User: What is the target, and where does the antibody sit on it?

Advisor: It is a YppE family protein from Bacillaceae. The antibody's variable domains are modelled against a patch of helices and adjoining loops, with both greasy and charged side chains. Every structure and every change in binding described here is computed, not measured.

User: The target sequence is: MHYPKKLLVDVEIAHKRFHLSKEEGVRGDFHSEVKPFADEVKLAADSWRALASQWIRENRPKNLHANQIETAADYLEVISVQAFFPETSKKRFLDQIQSVEFILNSMIIAVEKAKQ

The starting antibody, numbered sequentially along each chain, is: VH: QVQLTESGPGLVAPSQSLSITCTVSGFSLTKSFVHWVRQPPGKGLEWLVVIRPKGNTEYNSALKSRLSISKDNSKSQVFLKMNSLQTDDTAMYYCARAEDELYWGQGTTLTVSS VL: DIELTQSPATLSVTPGDSVSLSCRASQSIYVFLHWYQQKSHESPRLLIKYATELESGIPSRFSGSGSGTDFTLSINSVETEDFGMYFCQQFLDYPLTFGGGTKLEIK

What does Y to L at light-chain position 30 do?

Advisor: Computed binding goes down sharply. In the first light-chain loop, Y30 rests against target A38 and V81 and hydrogen-bonds to D39. Leucine, shorter and without a hydroxyl, trades all that for contact with target E77. Light-chain Y50 also loses its packing against target Q82.

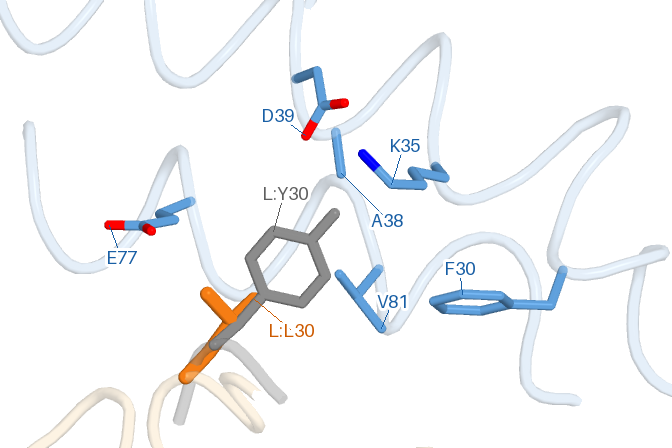
Y to L at light-chain position 30 near target A38, D39, E77 and V81, with the old side chain gray, the new one orange and the target blue. The close-ups each come from a single predicted structure, whose polar contacts are dashed; the description keeps to bonds found in a majority of the models.

User: What about Y to I at light-chain position 30, with D to T at light-chain position 93?

Advisor: This mutant ranks higher and becomes the best design so far. Like leucine, isoleucine exchanges the tyrosine's contacts for target E77, while light-chain Y50 loses packing against target V78 and Q82. In the third light-chain loop, D93 only grazes target R27 and F30, whereas threonine settles against F30. An uncharged side chain plausibly suits that ring better, but neither mutation is tested alone.

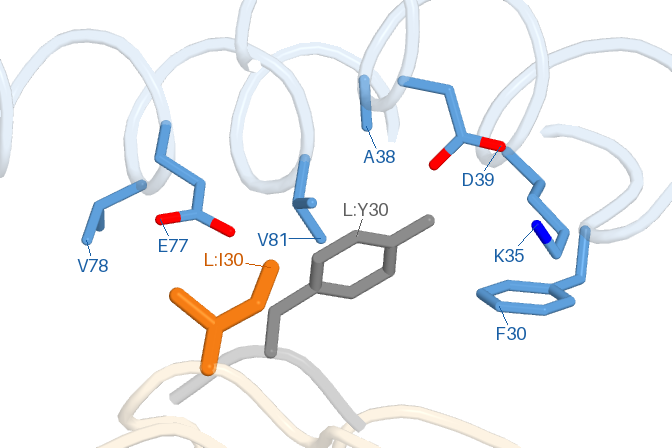
Y to I at light-chain position 30, with target A38, D39, E77 and V81.

User: Building on that, what about F to D at light-chain position 91?

Advisor: It falls far behind in the prediction. F91, in the third loop, hydrogen-bonds to target R27 through its backbone. Aspartate might seem a natural partner for arginine, but the mutant cannot be placed reliably on the target, so its contacts are unknown.

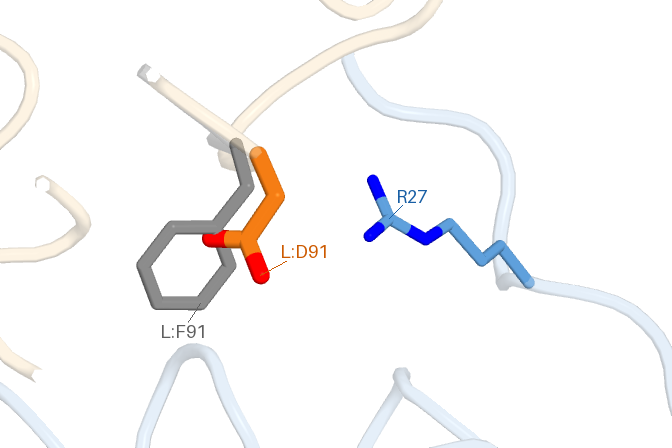
F to D at light-chain position 91, with target R27.

User: And Y to I at light-chain position 50?

Advisor: The modelled interaction gets much weaker. This second-loop tyrosine hydrogen-bonds to target Q82 and lies against R92. Isoleucine keeps the R92 contact but cannot make the bond, and light-chain F32 loses target F85. Heavy-chain D100 picks up a hydrogen bond to Q82, apparently too little to compensate.

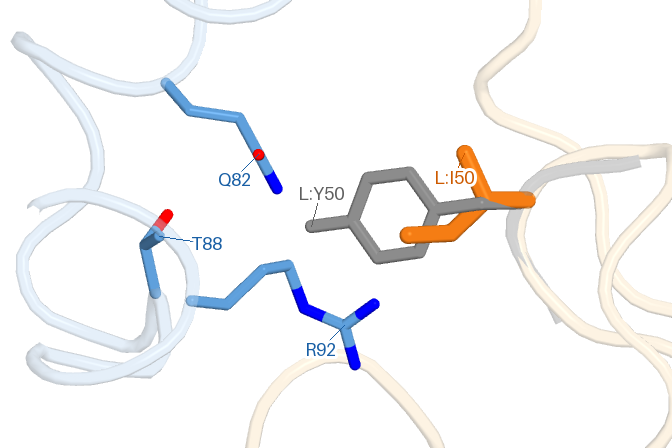
Y to I at light-chain position 50, with target Q82, T88 and R92.

User: How does F to S at light-chain position 91 fare?

Advisor: It ranks far lower. Again no trustworthy placement emerges, so the fate of the bond to target R27 is unknown. Serine and aspartate both have the backbone to make it, which suggests that the phenylalanine ring supports the loop's shape.

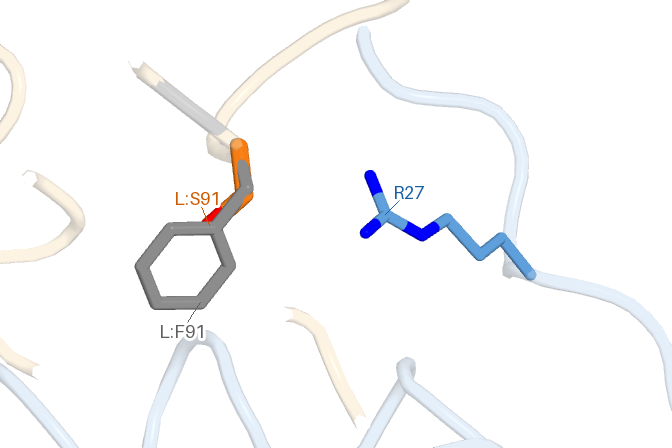
F to S at light-chain position 91, with target R27.

User: What happens with R to Y at heavy-chain position 52?

Advisor: Computed binding goes up, making this the best design so far. In the second heavy-chain loop, arginine touches target V26. Tyrosine covers both G25 and V26, and heavy-chain N56 now meets V26 too. A flat, neutral ring probably fits this nonpolar stretch better than a flexible, charged side chain.

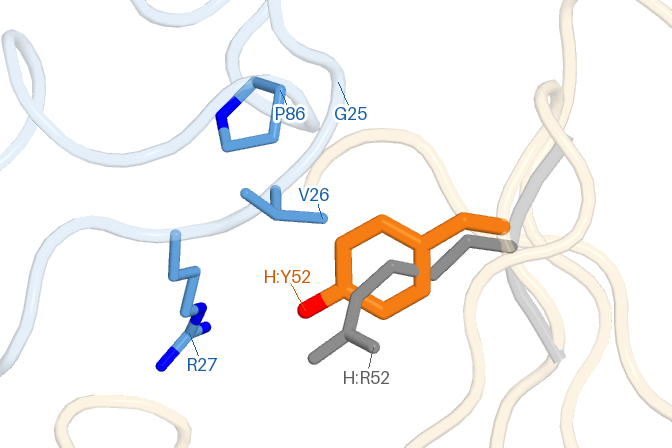
R to Y at heavy-chain position 52, with target G25, V26, R27 and P86.

User: What about Y to N at light-chain position 50?

Advisor: That is expected to hurt badly. Asparagine is polar but seemingly too short: the bond to target Q82 disappears and R92 is only brushed. Light-chain F32 again loses target F85, although heavy-chain D100 gains a hydrogen bond to the backbone of target S89.

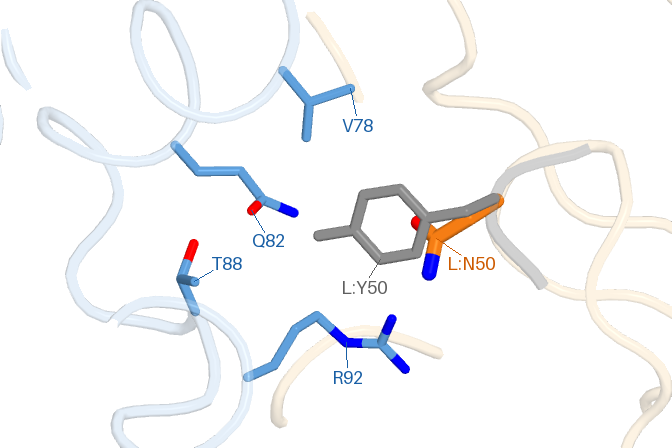
Y to N at light-chain position 50, with target V78, Q82, T88 and R92.

User: Suppose the light chain gets E to K at position 53 and L to F at position 92?

Advisor: The pair comes out far behind in the prediction. Second-loop E53 forms a salt bridge with target R92, while lysine merely skims target Y75. At position 92, phenylalanine keeps leucine's backbone bond to target R27 and its contacts with F30 and V81. Light-chain F91 and Y94 gain contacts with target E87, but F91 loses its bond to R27 and light-chain F32 loses target F85. This mutant cannot separate the two mutations' effects.

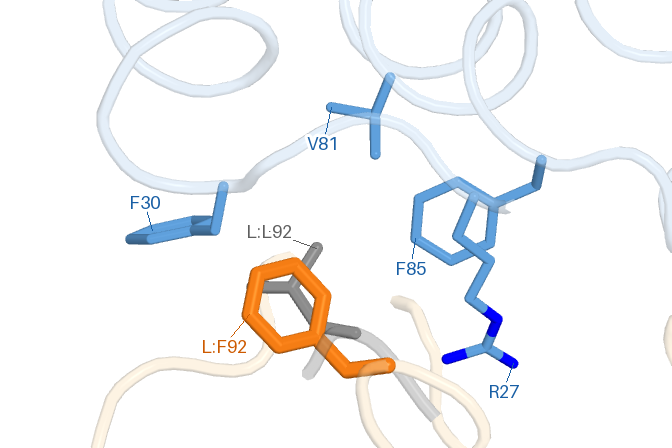
L to F at light-chain position 92, with target R27, F30, V81 and F85.

User: And E to K at light-chain position 53 alone?

Advisor: Computed binding drops steeply. The salt bridge to target R92 is gone, and lysine, sharing the arginine's charge, finds no lasting partner. This reversal could account for the previous result by itself, leaving the effect of phenylalanine at position 92 unresolved.

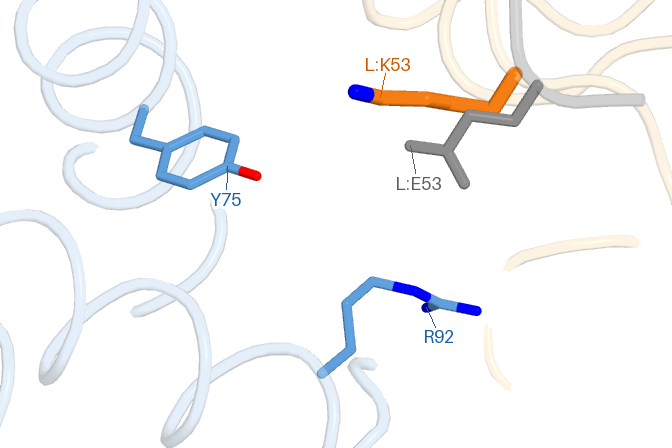
E to K at light-chain position 53, with target Y75 and R92.

User: What about Y to V at heavy-chain position 52, with K to F at light-chain position 49?

Advisor: The prediction is about level, so neither is carried forward. Valine hardly reaches target G25 and V26, which tyrosine covers. Framework residue K49 puts a positive charge near target R92, whereas phenylalanine lies against that arginine, and light-chain Y50 regains target V78. A loss and a gain may cancel, though that is an inference.

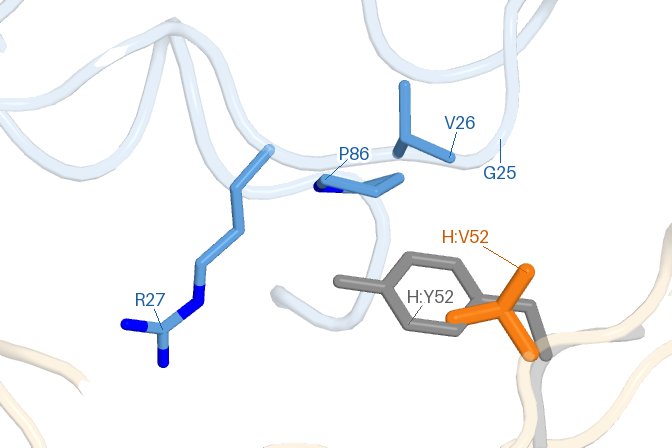
Y to V at heavy-chain position 52, with target G25, V26, R27 and P86.

User: How about I to M at position 30 and F to Y at position 32, both light-chain?

Advisor: Together they are expected to hurt a great deal. Methionine touches target V81 instead of E77. First-loop F32 nestles among target V78, V81, Q82 and F85; tyrosine keeps V81 and F85 and hydrogen-bonds to the backbone at V78 and Q82. Heavy-chain N56 loses target V26, and heavy-chain D100 loses a salt bridge it makes with target R92. The hydroxyl may shift a snug fit, but either mutation could be responsible.

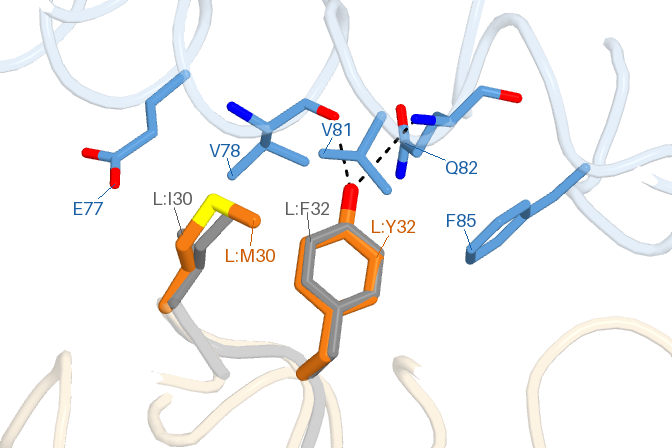
F to Y at light-chain position 32 and I to M at light-chain position 30, with target E77, V78, V81, Q82 and F85.

User: And I to H at position 30 with K to R at position 49, also light-chain?

Advisor: This mutant ranks much lower. Histidine keeps the contact with target E77 and adds a hydrogen bond, while arginine, still positive, makes no stable target contact. Heavy-chain N56 loses target V26, and heavy-chain D100 gains contact with target S89 but loses its salt bridge to R92. Those distant losses may matter, though neither can be assigned to one mutation.

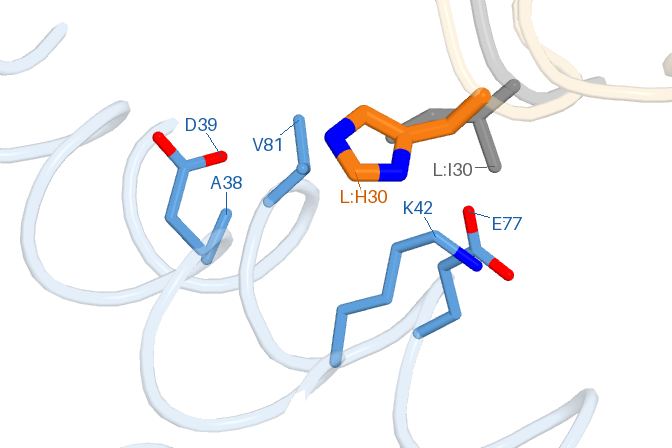
I to H at light-chain position 30, with target A38, D39, K42, E77 and V81.

User: What does P to T at heavy-chain position 53 do?

Advisor: The modelled interaction gets stronger, and this is now the best design so far. Proline has no persistent target contact, and threonine only just reaches target G25. More changes around it: heavy-chain K54 meets target E24, and heavy-chain D100 gains a backbone-to-backbone hydrogen bond with target E87 and contact with T88, although heavy-chain Y52 lets go of G25. Removing the rigid proline may let the heavy chain settle more closely.

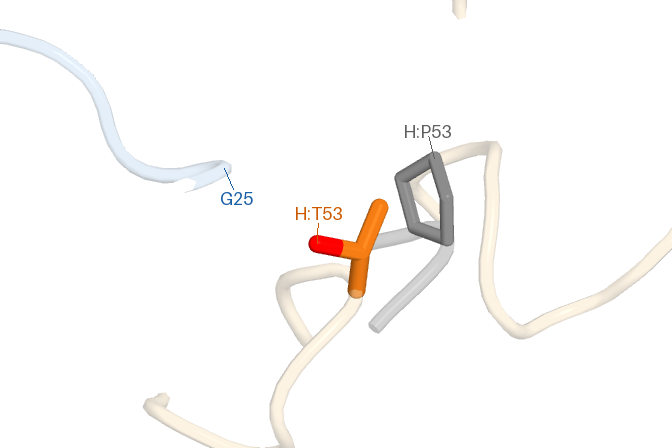
P to T at heavy-chain position 53, with target G25.

User: And I to V at light-chain position 30?

Advisor: Computed binding is essentially unchanged, so isoleucine stays. Valine makes the same contact with target E77, and heavy-chain Y52 recovers target G25. Isoleucine's extra carbon seems to add little.

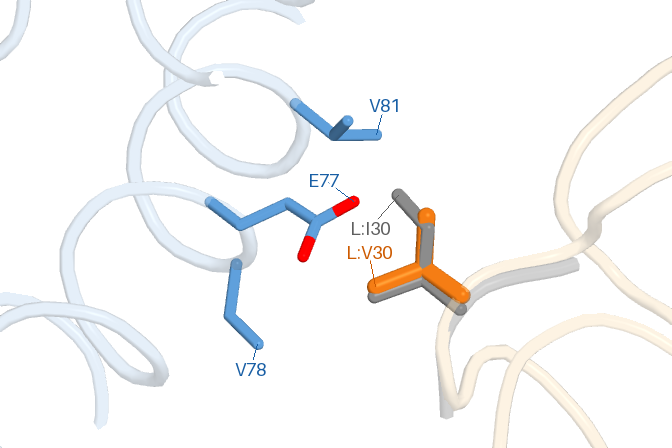
I to V at light-chain position 30, with target E77, V78 and V81.

User: What about Y to P at light-chain position 50?

Advisor: It lands well behind in the prediction, by a large margin. Proline loses the bond to target Q82 and scarcely contacts R92. As with isoleucine and asparagine, light-chain F32 loses target F85, suggesting that the tyrosine also helps position its neighbour.

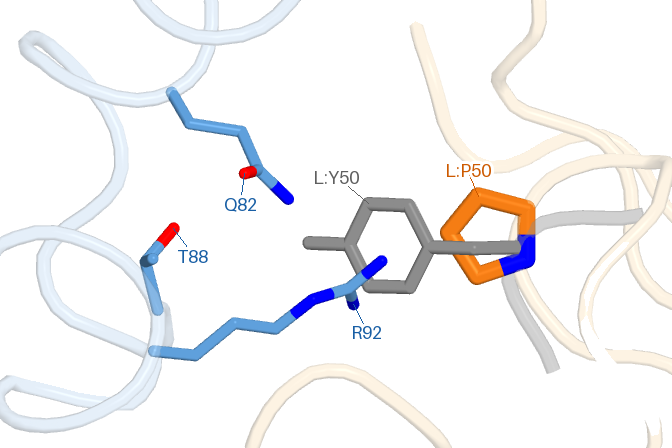
Y to P at light-chain position 50, with target Q82, T88 and R92.

User: Which design is best overall?

Advisor: It carries Y to I at position 30 and D to T at position 93 in the light chain, plus R to Y at position 52 and P to T at position 53 in the heavy chain. It ranks far above the start, with a confidently predicted interface.

Its sequence is: VH: QVQLTESGPGLVAPSQSLSITCTVSGFSLTKSFVHWVRQPPGKGLEWLVVIYTKGNTEYNSALKSRLSISKDNSKSQVFLKMNSLQTDDTAMYYCARAEDELYWGQGTTLTVSS VL: DIELTQSPATLSVTPGDSVSLSCRASQSIIVFLHWYQQKSHESPRLLIKYATELESGIPSRFSGSGSGTDFTLSINSVETEDFGMYFCQQFLTYPLTFGGGTKLEIK

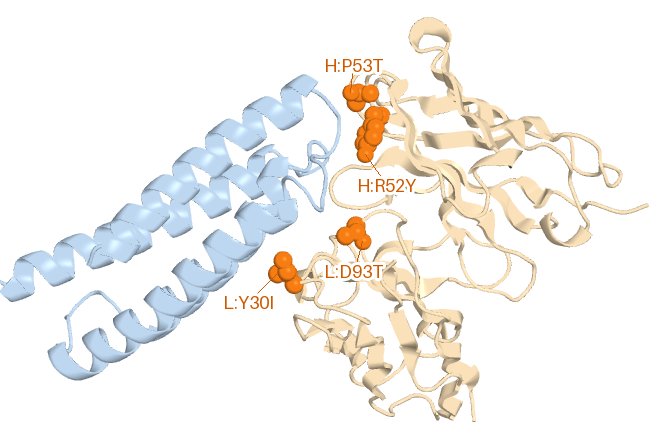
The whole final complex, with the target pale blue, the antibody pale orange and side chains that differ from the start as orange spheres.

User: So what does this target want from a binder?

Advisor: In the light chain, the predictions favor tyrosine at 50 to span target Q82 and R92, an acid at 53 to pair with R92, and phenylalanine at 91, whose backbone holds target R27. Phenylalanine at 32 covers the patch around target V81 and F85. Isoleucine and valine serve about equally at 30, alongside threonine at 93 against target F30.

In the heavy chain, they favor tyrosine over arginine at 52, beside target V26, and threonine over proline at 53. D100, never varied, grips target E87 to S89 and R92.

They argue against shrinking light-chain Y50 or F91, putting a positive charge at light-chain 53, or introducing leucine alone at light-chain 30. An added hydrogen bond is no guarantee either, as several mutants gain one and still rank far lower.